# Side-chain replacements in a nanobody against GTP-dependent dephospho-CoA kinase

The surface covered by this nanobody lay across helices, strands and loops of the GTP-dependent dephospho-CoA kinase from Thermoplasmatales. It presented a mixture of nonpolar side chains, charged groups and exposed backbone.

The target sequence was: MQLRSDKDYILTDESKLLIQKNNGKITTIEEIKEIDQRFLYAVGDFTCQLLEKNGIYPQIMIFDLTTKRGEKSYPDRPGSIQVENPQGIISGKLIEIIEKSFNENKRIKIRIIGEEDLAVLPIIFYAPVNSLVVYGIPDVGTGSIRIDERVKELTNSILEKMEVK

The starting nanobody sequence was: EVQLVESGGGVVQPGRSLRLSCAASGFILRYYNMHWVRQAPGKGLEWIGNIEYYGRTAYNPSLKSLVTISRDDSTNTLYLQMNSLRAEDTAIYYCARVRKGLFNGTIIEYWGKGTLVTVSS

The predicted pose of the binder on its target:
Amino acid sequence: MQLRSDKDYILTDESKLLIQKNNGKITTIEEIKEIDQRFLYAVGDFTCQLLEKNGIYPQIMIFDLTTKRGEKSYPDRPGSIQVENPQGIISGKLIEIIEKSFNENKRIKIRIIGEEDLAVLPIIFYAPVNSLVVYGIPDVGTGSIRIDERVKELTNSILEKMEVK
Amino acid sequence: EVQLVESGGGVVQPGRSLRLSCAASGFILRYYNMHWVRQAPGKGLEWIGNIEYYGRTAYNPSLKSLVTISRDDSTNTLYLQMNSLRAEDTAIYYCARVRKGLFNGTIIEYWGKGTLVTVSS
């Protein structure tokens, strides 16, 4: 499968159900510390802040800074790239930037205007096997997905069921 | 700084139509899935429908033929058109920005104070 960076991928009822059935496992900060940071990717304000507070700097950090759940907005991070990613969409711009980050093998920070949750899918698509993607689960904690061939095949199936515009 | 302000409610006769407005500030409305919900006196919240970035809408099946959601990106305003109003449509109507995360349930992030619609002869 090839991911189109010139197109937007739009969540459908079918793709949403597939995502919801395939949650990652709850993960502790101690488990995350065991991961080579070059193969660690983080999505979400809380997750990014938690990792930074613990001296963990993922290869990719994606956040939106507009969540109401904390009583304070999160501060912007120097050197971040701003990307529009409307809710329920994986924008072509986001795909392009994520692909470029993997090709250049350089740490990147992405600030989203919109919602960042679906960024987990292009990360899994491009990441090497045995990488770890970490994300926030509100009111539950930190979830993670170890990237293996099964997870990549599932991700391809999800992306194929999204609407492409 | 995020605000949602509903307007356009009032007393209307059965069978008439009414358009409600929701003015949004502090965020760009188009980038978020926006919803209309209502609460009849003494009842829980009832979902009316939503609109997505590319304009796709979804509606509560019981209301589908009676309502239309639209938005005007130039004024950052969401609309609810209601037709053939009935006494049972009497409710406070709210617009809401709702998070439906990949890994979590539905959370109403922001909603307005509402606008009252009373359908009475």
């Amino acid at each position: 499968m090839q991911l189109r960076s010139d197109k937007d991928y739009i969540l459908t009822d079918e793709s949403k159900l597939l995502i919801q059935k395939n949650n990652g496992k709850i993960t502790t900060i101690e488990e995350i510390k065991e991961i080579d940071q070059r193969f660690l990717y983080a999505v979400g304000d809380f997750t990014c802040q938690l990792l930074e507070k613990n001296g963990i700097y993922p290869q990719i950090m994606i956040f939106d800074l507009t969540t109401k759940r904390g009583e304070k907005s999160y501060p912007d991070r120097p050197g971040s790239i701003q990307v529009e990613n409307p809710q329920g969409i994986i924008s072509g711009k986001l795909i392009e930037i994520i692909e470029k980050s993997f090709n250049e093998n350089k740490r990147i920070k992405i600030r989203i205007i919109g919602e960042e949750d679906l960024a987990v899918l292009p990360i899994i698509f491009y990441a090497p096997v045995n990488s770890l993607v970490v994300y926030g689960i509100p009111d539950v904690g930190t979830g993670s997905i170890r990237i293996d061939e099964r997870v990549k095949e599932l991700t391809n199936s999800i992306l194929e069921k999204m609407e492409v515009k | 700084e995020v605000q949602l302000v509903e307007s356009g409610g009032g007393v209307v006769q059965p069978g008439r139509s009414l358009r409600l407005s929701c003015a949004a500030s502090g965020f760009i409305l188009r980038y978020y899935n926006m919803h209309w919900v209502r609460q009849a006196p003494g009842k829980g919240l009832e979902w009316i429908g939503n609109i997505e970035y590319y304009g796709r809408t979804a509606y509560n099946p019981s209301l589908k033929s009676l309502v239309t959601i639209s938005r005007d990106d130039s004024t950052n305003t969401l609309y609810l058109q209601m037709n053939s109003l009935r006494a049972e449509d009497t409710a406070i109507y709210y617009c809401a920005r709702v998070r439906k995360g990949l890994f979590n349930g539905t959370i109403i992030e922001y909603w307005g104070k509402g606008t009252l619609v009373t359908v009475s002869s």

All structures and changes in binding came from computational assessment of predicted interfaces, and none was measured. Residues are numbered sequentially along each chain, without an antibody numbering scheme. Each variant was made from, and compared with, the best design so far, called the parent.

## N33K

Replacing Asn33 in CDR1 with lysine left the ranking about the same. Asparagine had rested against target Gln87 and formed a backbone hydrogen bond with it, and lysine kept only the bond. In CDR3, Leu102 gained a backbone hydrogen bond to target Asp117, while binder Arg99 lost its packing and salt bridge with target Glu115. These changes may have offset one another, and the parent was retained.

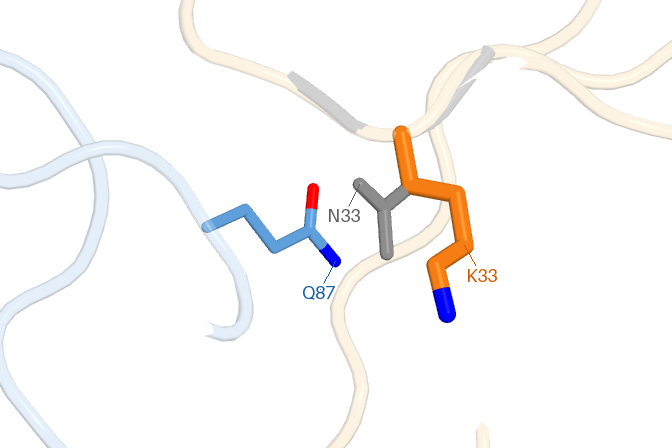
N33K beside target Gln87, with the old side chain in gray, the new one in orange and the target in blue. These views use one predicted model apiece and draw its polar contacts as dashes; the text follows the consensus of the predictions, so the two can differ.

## Y31W

The Y31W variant was predicted to bind more weakly. Tyr31 in CDR1 had lain against target Glu84, Pro86 and Ile113, hydrogen bonding to Glu84 and pairing its backbone with that of target Gln87. The variant could not be placed reliably, so crowding by the larger indole ring was only a possible explanation. Tryptophan was not kept.

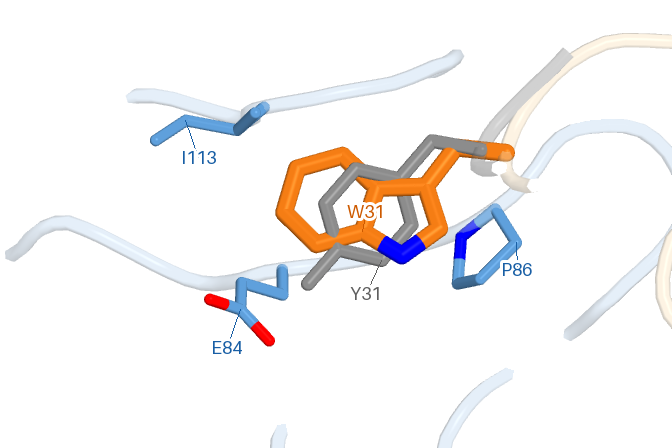
Y31W with target Glu84, Pro86 and Ile113.

## Y31L

Leucine at the same position was expected to enhance affinity. It preserved the packing and backbone pairing of tyrosine but gave up the hydrogen bond to target Glu84, which now formed a salt bridge with binder Arg30. A smaller nonpolar side chain may have covered the patch adequately while letting the arginine reach the acid. Y31L was carried forward.

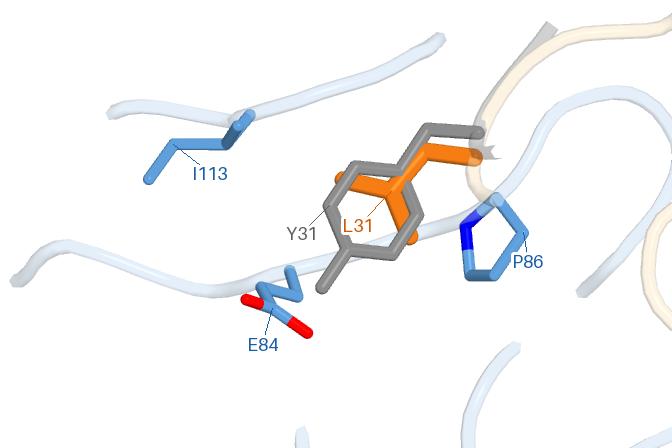
Y31L beside target Glu84, Pro86 and Ile113.

## N33G and Y54M

Combining N33G with Y54M gave a variant that ranked lower. In the parent, Asn33 met target Gln87, while Tyr54 in CDR2 hydrogen bonded to target Asp8 and lay against Asp8, Ile10, Ile89 and Lys165. No dependable pose emerged for the variant. Methionine lacks the ring and hydroxyl of tyrosine, and glycine makes a loop more flexible, so either replacement could have contributed. Both were dropped.

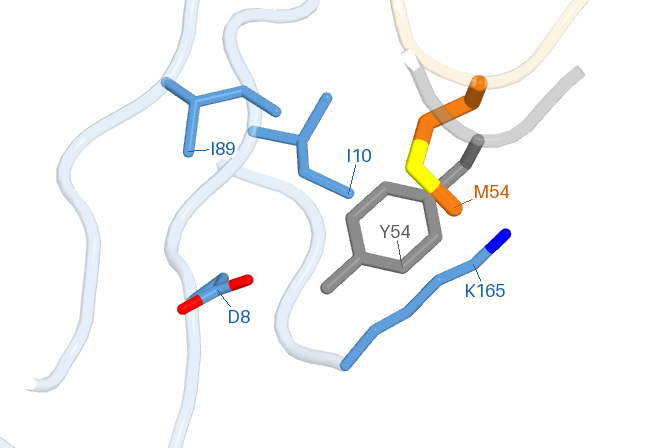
Y54M among target Asp8, Ile10, Ile89 and Lys165.

## Y54T and I108Y

The variant carrying Y54T and I108Y was expected to be a much weaker binder, and it was set aside. Its position on the target was uncertain. Threonine has a hydroxyl but was probably too short to span the surface that Tyr54 had covered. Ile108 in CDR3 had only grazed target Arg69, although a bulky ring there could have added a penalty of its own.

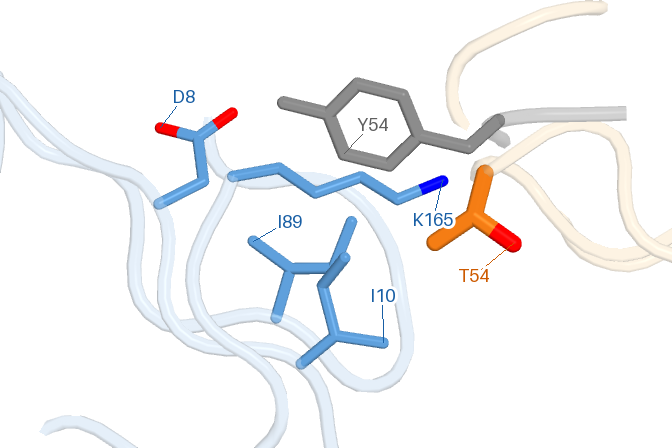
Y54T laid onto the parent's pose, with target Asp8, Ile10, Ile89 and Lys165.

## L102Q and E109R

With L102Q and E109R in CDR3, the nanobody was predicted to bind more tightly. Leu102 had contacted the target's helical residues Ile19, Asp117 and Leu118. Glutamine lay against target Leu11, Ile19 and Leu118 and made a backbone hydrogen bond to Asp117. Binder Glu109 had brushed target Arg69, whereas arginine found no lasting partner.

Neighbouring residues also adjusted. Binder Phe103 left target Asn23 and gained contact with Ile19, Leu118 and Val120, and binder Lys100 no longer sat near the like charge of target Lys16. Better burial of the phenyl ring and less repulsion plausibly explained the result, though neither replacement was tested alone. Both entered the parent.

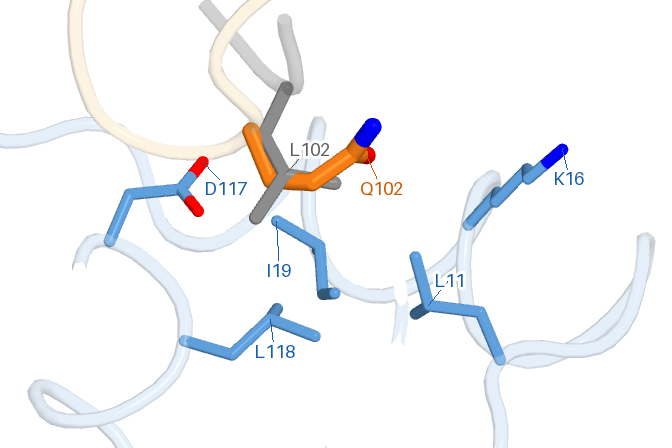
L102Q with target Leu11, Lys16, Ile19, Asp117 and Leu118.

## N33T and Y53I

Together, N33T and Y53I were expected to reduce affinity sharply. Asn33 had engaged target Gln87, and Tyr53 in CDR2 had covered the flanking target residues Pro86 and Ile89. The variant gave no trustworthy structure. Aromatic rings often stack well on proline, an arrangement that branched isoleucine may have failed to reproduce. The parent stayed unchanged.

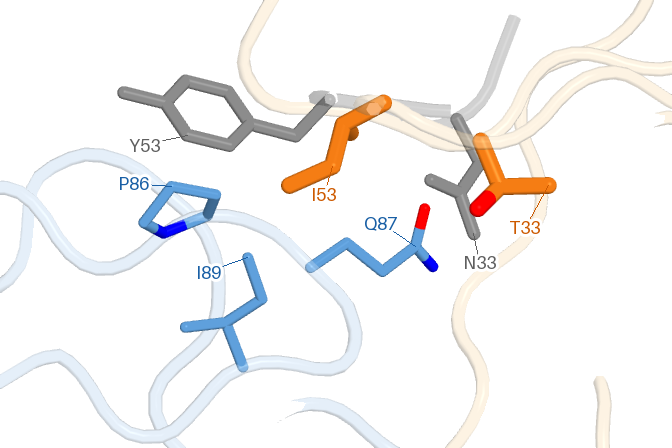
Y53I and N33T near target Pro86, Gln87 and Ile89.

## L31S and Y53M

The pairing of L31S with Y53M ranked far lower and was discarded. Binder Leu31 and Tyr53 had both touched target Pro86, with leucine also reaching target Glu84 and Ile113 and tyrosine reaching Ile89. The new contacts could not be established. A small polar serine and a flexible methionine probably enclosed the proline less well, but their effects could not be separated.

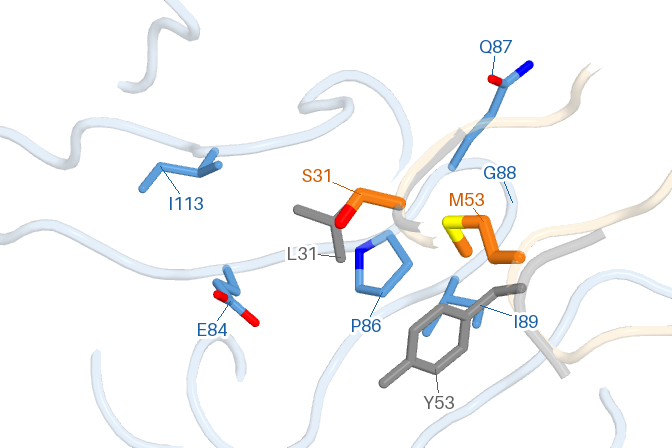
L31S and Y53M laid onto the parent's pose, with target Glu84, Pro86, Gln87, Gly88, Ile89 and Ile113.

## Q102R

Predicted binding was essentially unchanged by Q102R. The nanobody shifted, and arginine lay against target Val140, away from the helical site that glutamine had occupied. Binder Arg99 lost its salt bridges to target Asp64 and Glu115 and paired with Asp139. The new arrangement apparently compensated for the old one without surpassing it, and Gln102 remained.

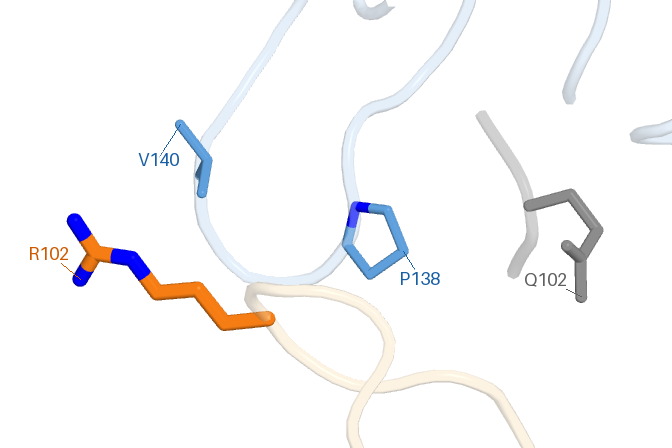
Q102R near target Pro138 and Val140, with the parent laid onto the new pose.

## N33T and N104T

A variant joining N33T to N104T was predicted to bind better. Thr33 kept the backbone hydrogen bond to target Gln87 but lost the packing. In CDR3, Asn104 had scarcely reached target Gly136, whereas threonine settled against target Tyr135, perhaps helped by its methyl group. Binder Phe103 also gained a backbone hydrogen bond to target Asp117.

Both replacements were adopted. Since Thr33 was tolerated here, Y53I became the likelier cause of the earlier decline with N33T and Y53I.

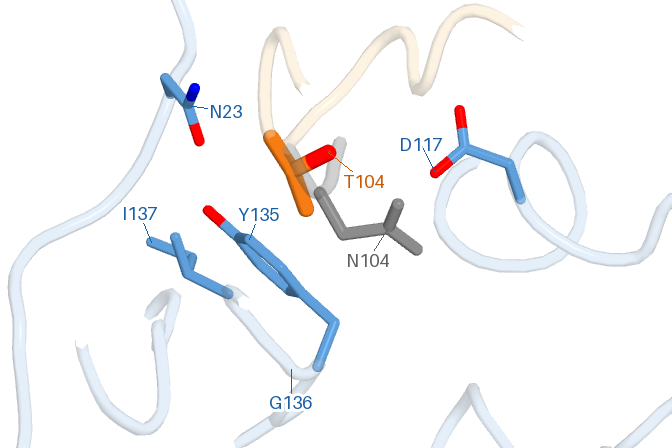
N104T with target Asn23, Asp117, Tyr135, Gly136 and Ile137.

## Y54Q and R56K

Introducing Y54Q and R56K into CDR2 gave a nanobody predicted to bind far more weakly. Gln54 lost the hydrogen bond to target Asp8 and only skimmed Ile10 and Lys165. Binder Arg56 had formed a salt bridge with target Glu163, but lysine held no stable contact. Preserving polarity and charge was seemingly insufficient without the broad ring and the longer reach of arginine. Neither replacement was kept.

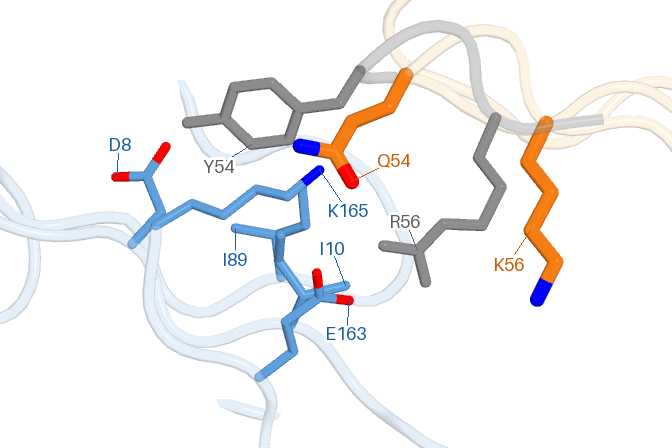
Y54Q and R56K with target Asp8, Ile10, Ile89, Glu163 and Lys165.

## R30Y, Y32H, R56Y and Q102F

The combination of R30Y, Y32H, R56Y and Q102F was predicted to bind worse. Tyr30 gave up the salt bridge to target Glu84, and Tyr56 traded the bridge to target Glu163 for a hydrogen bond to Lys165. Binder His32 hydrogen bonded to target Glu115, whereas tyrosine had bonded to the backbone of Gly114. Binder Phe102 touched target Lys16 in place of Ile19.

Elsewhere, binder Arg97 gained a salt bridge to target Glu115, and binder Phe103 lost its backbone bond to target Asp117. Removing the original charge pairs may have outweighed the gains, although no single cause was isolated. The parent was retained.

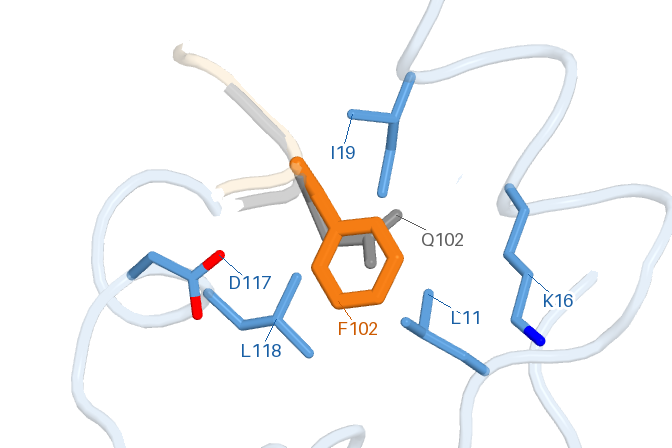
Q102F among target Leu11, Lys16, Ile19, Asp117 and Leu118.

## Y53N and T104V

Affinity was expected to fall steeply with Y53N and T104V, and both were rejected. No reliable pose was available for comparison. Asparagine removed the ring that had covered target Pro86 and Ile89, while valine roughly preserved the shape of the threonine beside target Tyr135. Loss of Tyr53 was the more plausible cause, in keeping with the other variants at that position.

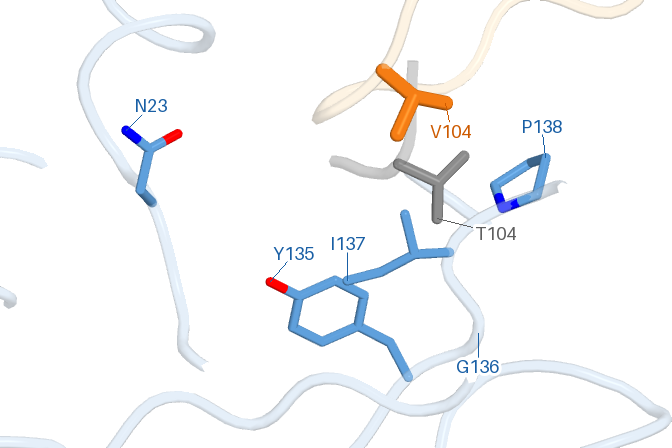
T104V near target Asn23, Tyr135, Gly136, Ile137 and Pro138.

## T33N, V98I, G101S and R109S

The variant bearing T33N, V98I, G101S and R109S was expected to be a stronger binder. Restored Asn33 again rested against target Gln87, and Ile98 in CDR3 kept valine's backbone hydrogen bond to that residue. Binder Gly101 had made only glancing contact with target Asp117, but serine hydrogen bonded to it, while binder Phe103 lost its backbone bond there. Position 109 still had no steady partner. The serine bond and recovered packing may both have helped, and all four replacements were carried forward.

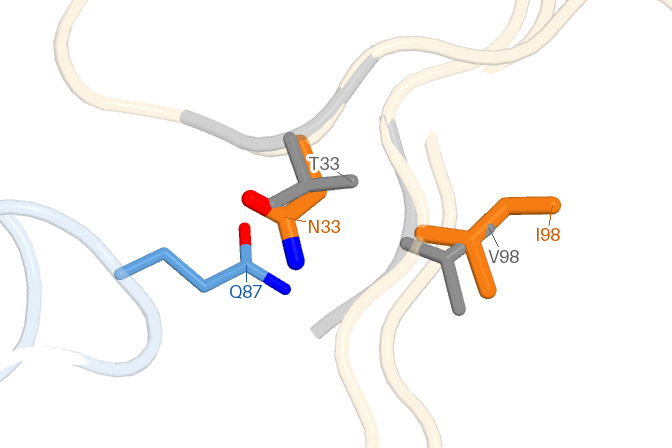
T33N and V98I beside target Gln87.

## I108T and Y110I

The CDR3 replacements I108T and Y110I ranked higher and joined the parent. Neither isoleucine nor threonine at 108 held a steady target contact, and Ile110 lost tyrosine's faint touch on target Lys68. Framework Val2 of the binder now met target Gly70. The contacts of the replaced residues did not explain the gain.

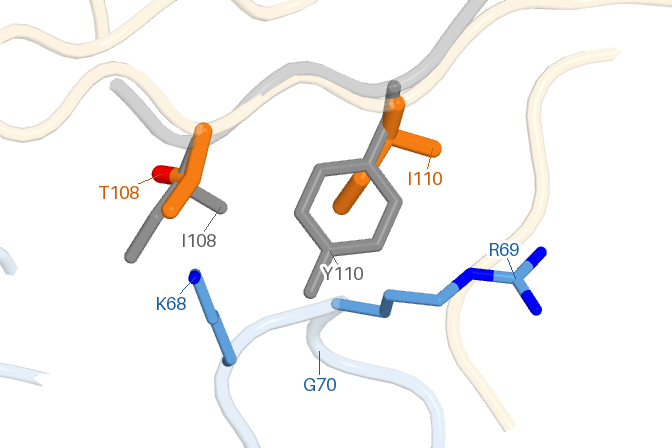
Y110I and I108T with target Lys68, Arg69 and Gly70.

## L31A and F103W

Weaker binding was predicted for L31A with F103W. Ala31 retained its backbone pairing with target Gln87 and its contact with Ile113 but no longer reached Pro86. Binder Trp103 kept most of phenylalanine's contacts, exchanging target Leu118 for Asn22 and hydrogen bonding to the backbone of Asp117. Binder Ile28 also met target Ile113, and binder Tyr53 bonded to target Glu84. These additions may not have repaid the lost nonpolar packing, and neither replacement was adopted.

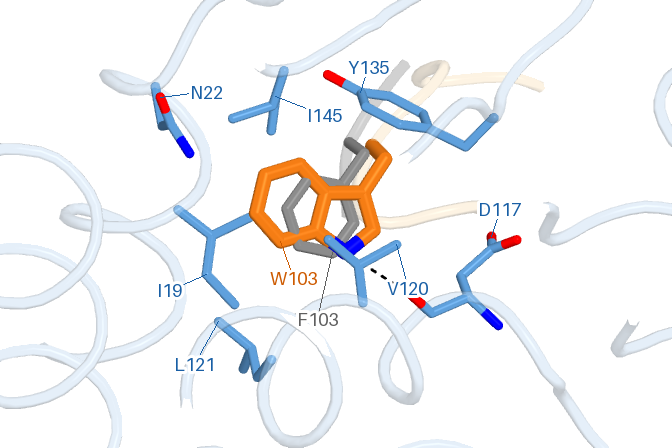
F103W among target Ile19, Asn22, Asp117, Val120, Leu121, Tyr135 and Ile145.

## Y31L, V98I, G101S, L102Q, N104T, I108T, E109S and Y110I

The best design in the series carried these eight replacements. It ranked far higher than the starting nanobody, and its interface was predicted with confidence.

Its sequence was: EVQLVESGGGVVQPGRSLRLSCAASGFILRLYNMHWVRQAPGKGLEWIGNIEYYGRTAYNPSLKSLVTISRDDSTNTLYLQMNSLRAEDTAIYYCARIRKSQFTGTITSIWGKGTLVTVSS

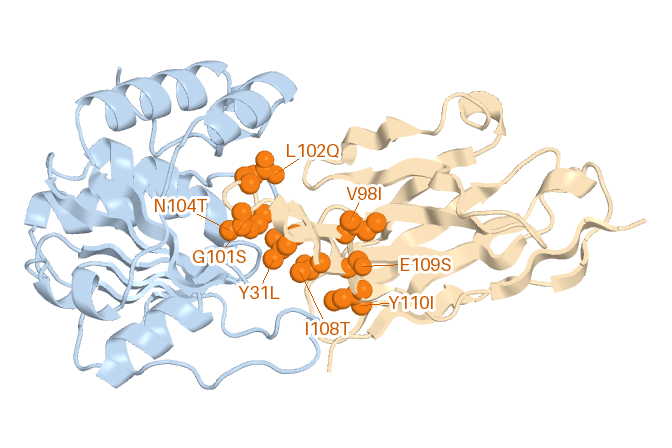
The final complex, with the target in pale blue, the binder in pale orange and side chains differing from the start as orange spheres.

Around target Pro86 and Gln87, the predictions favored a medium-sized nonpolar residue at binder position 31, tyrosine at 53, and backbone hydrogen bonds at 31, 33 and 98. They also favored binder Tyr54, whose ring and hydroxyl suited the mixed surface around target Asp8 and Ile10, and arginines at binder positions 30, 56 and 99, facing target Glu84, Glu163 and Glu115 respectively.

In CDR3, the preferred design placed a small hydrogen bond donor at 101 beside target Asp117, glutamine at 102 against the helices, and threonine at 104 on target Tyr135. Binder Phe103 occupied the nonpolar patch formed by target Ile19, Leu118, Val120, Leu121, Tyr135 and Ile145. Binder positions 33, 102 and 109 tolerated some variety.

The predictions argued against tryptophan at binder position 31. On the less direct evidence of combined replacements, they also disfavored very small residues there, loss of the ring at 53 or 54, and removal of the arginine at 30 or 56.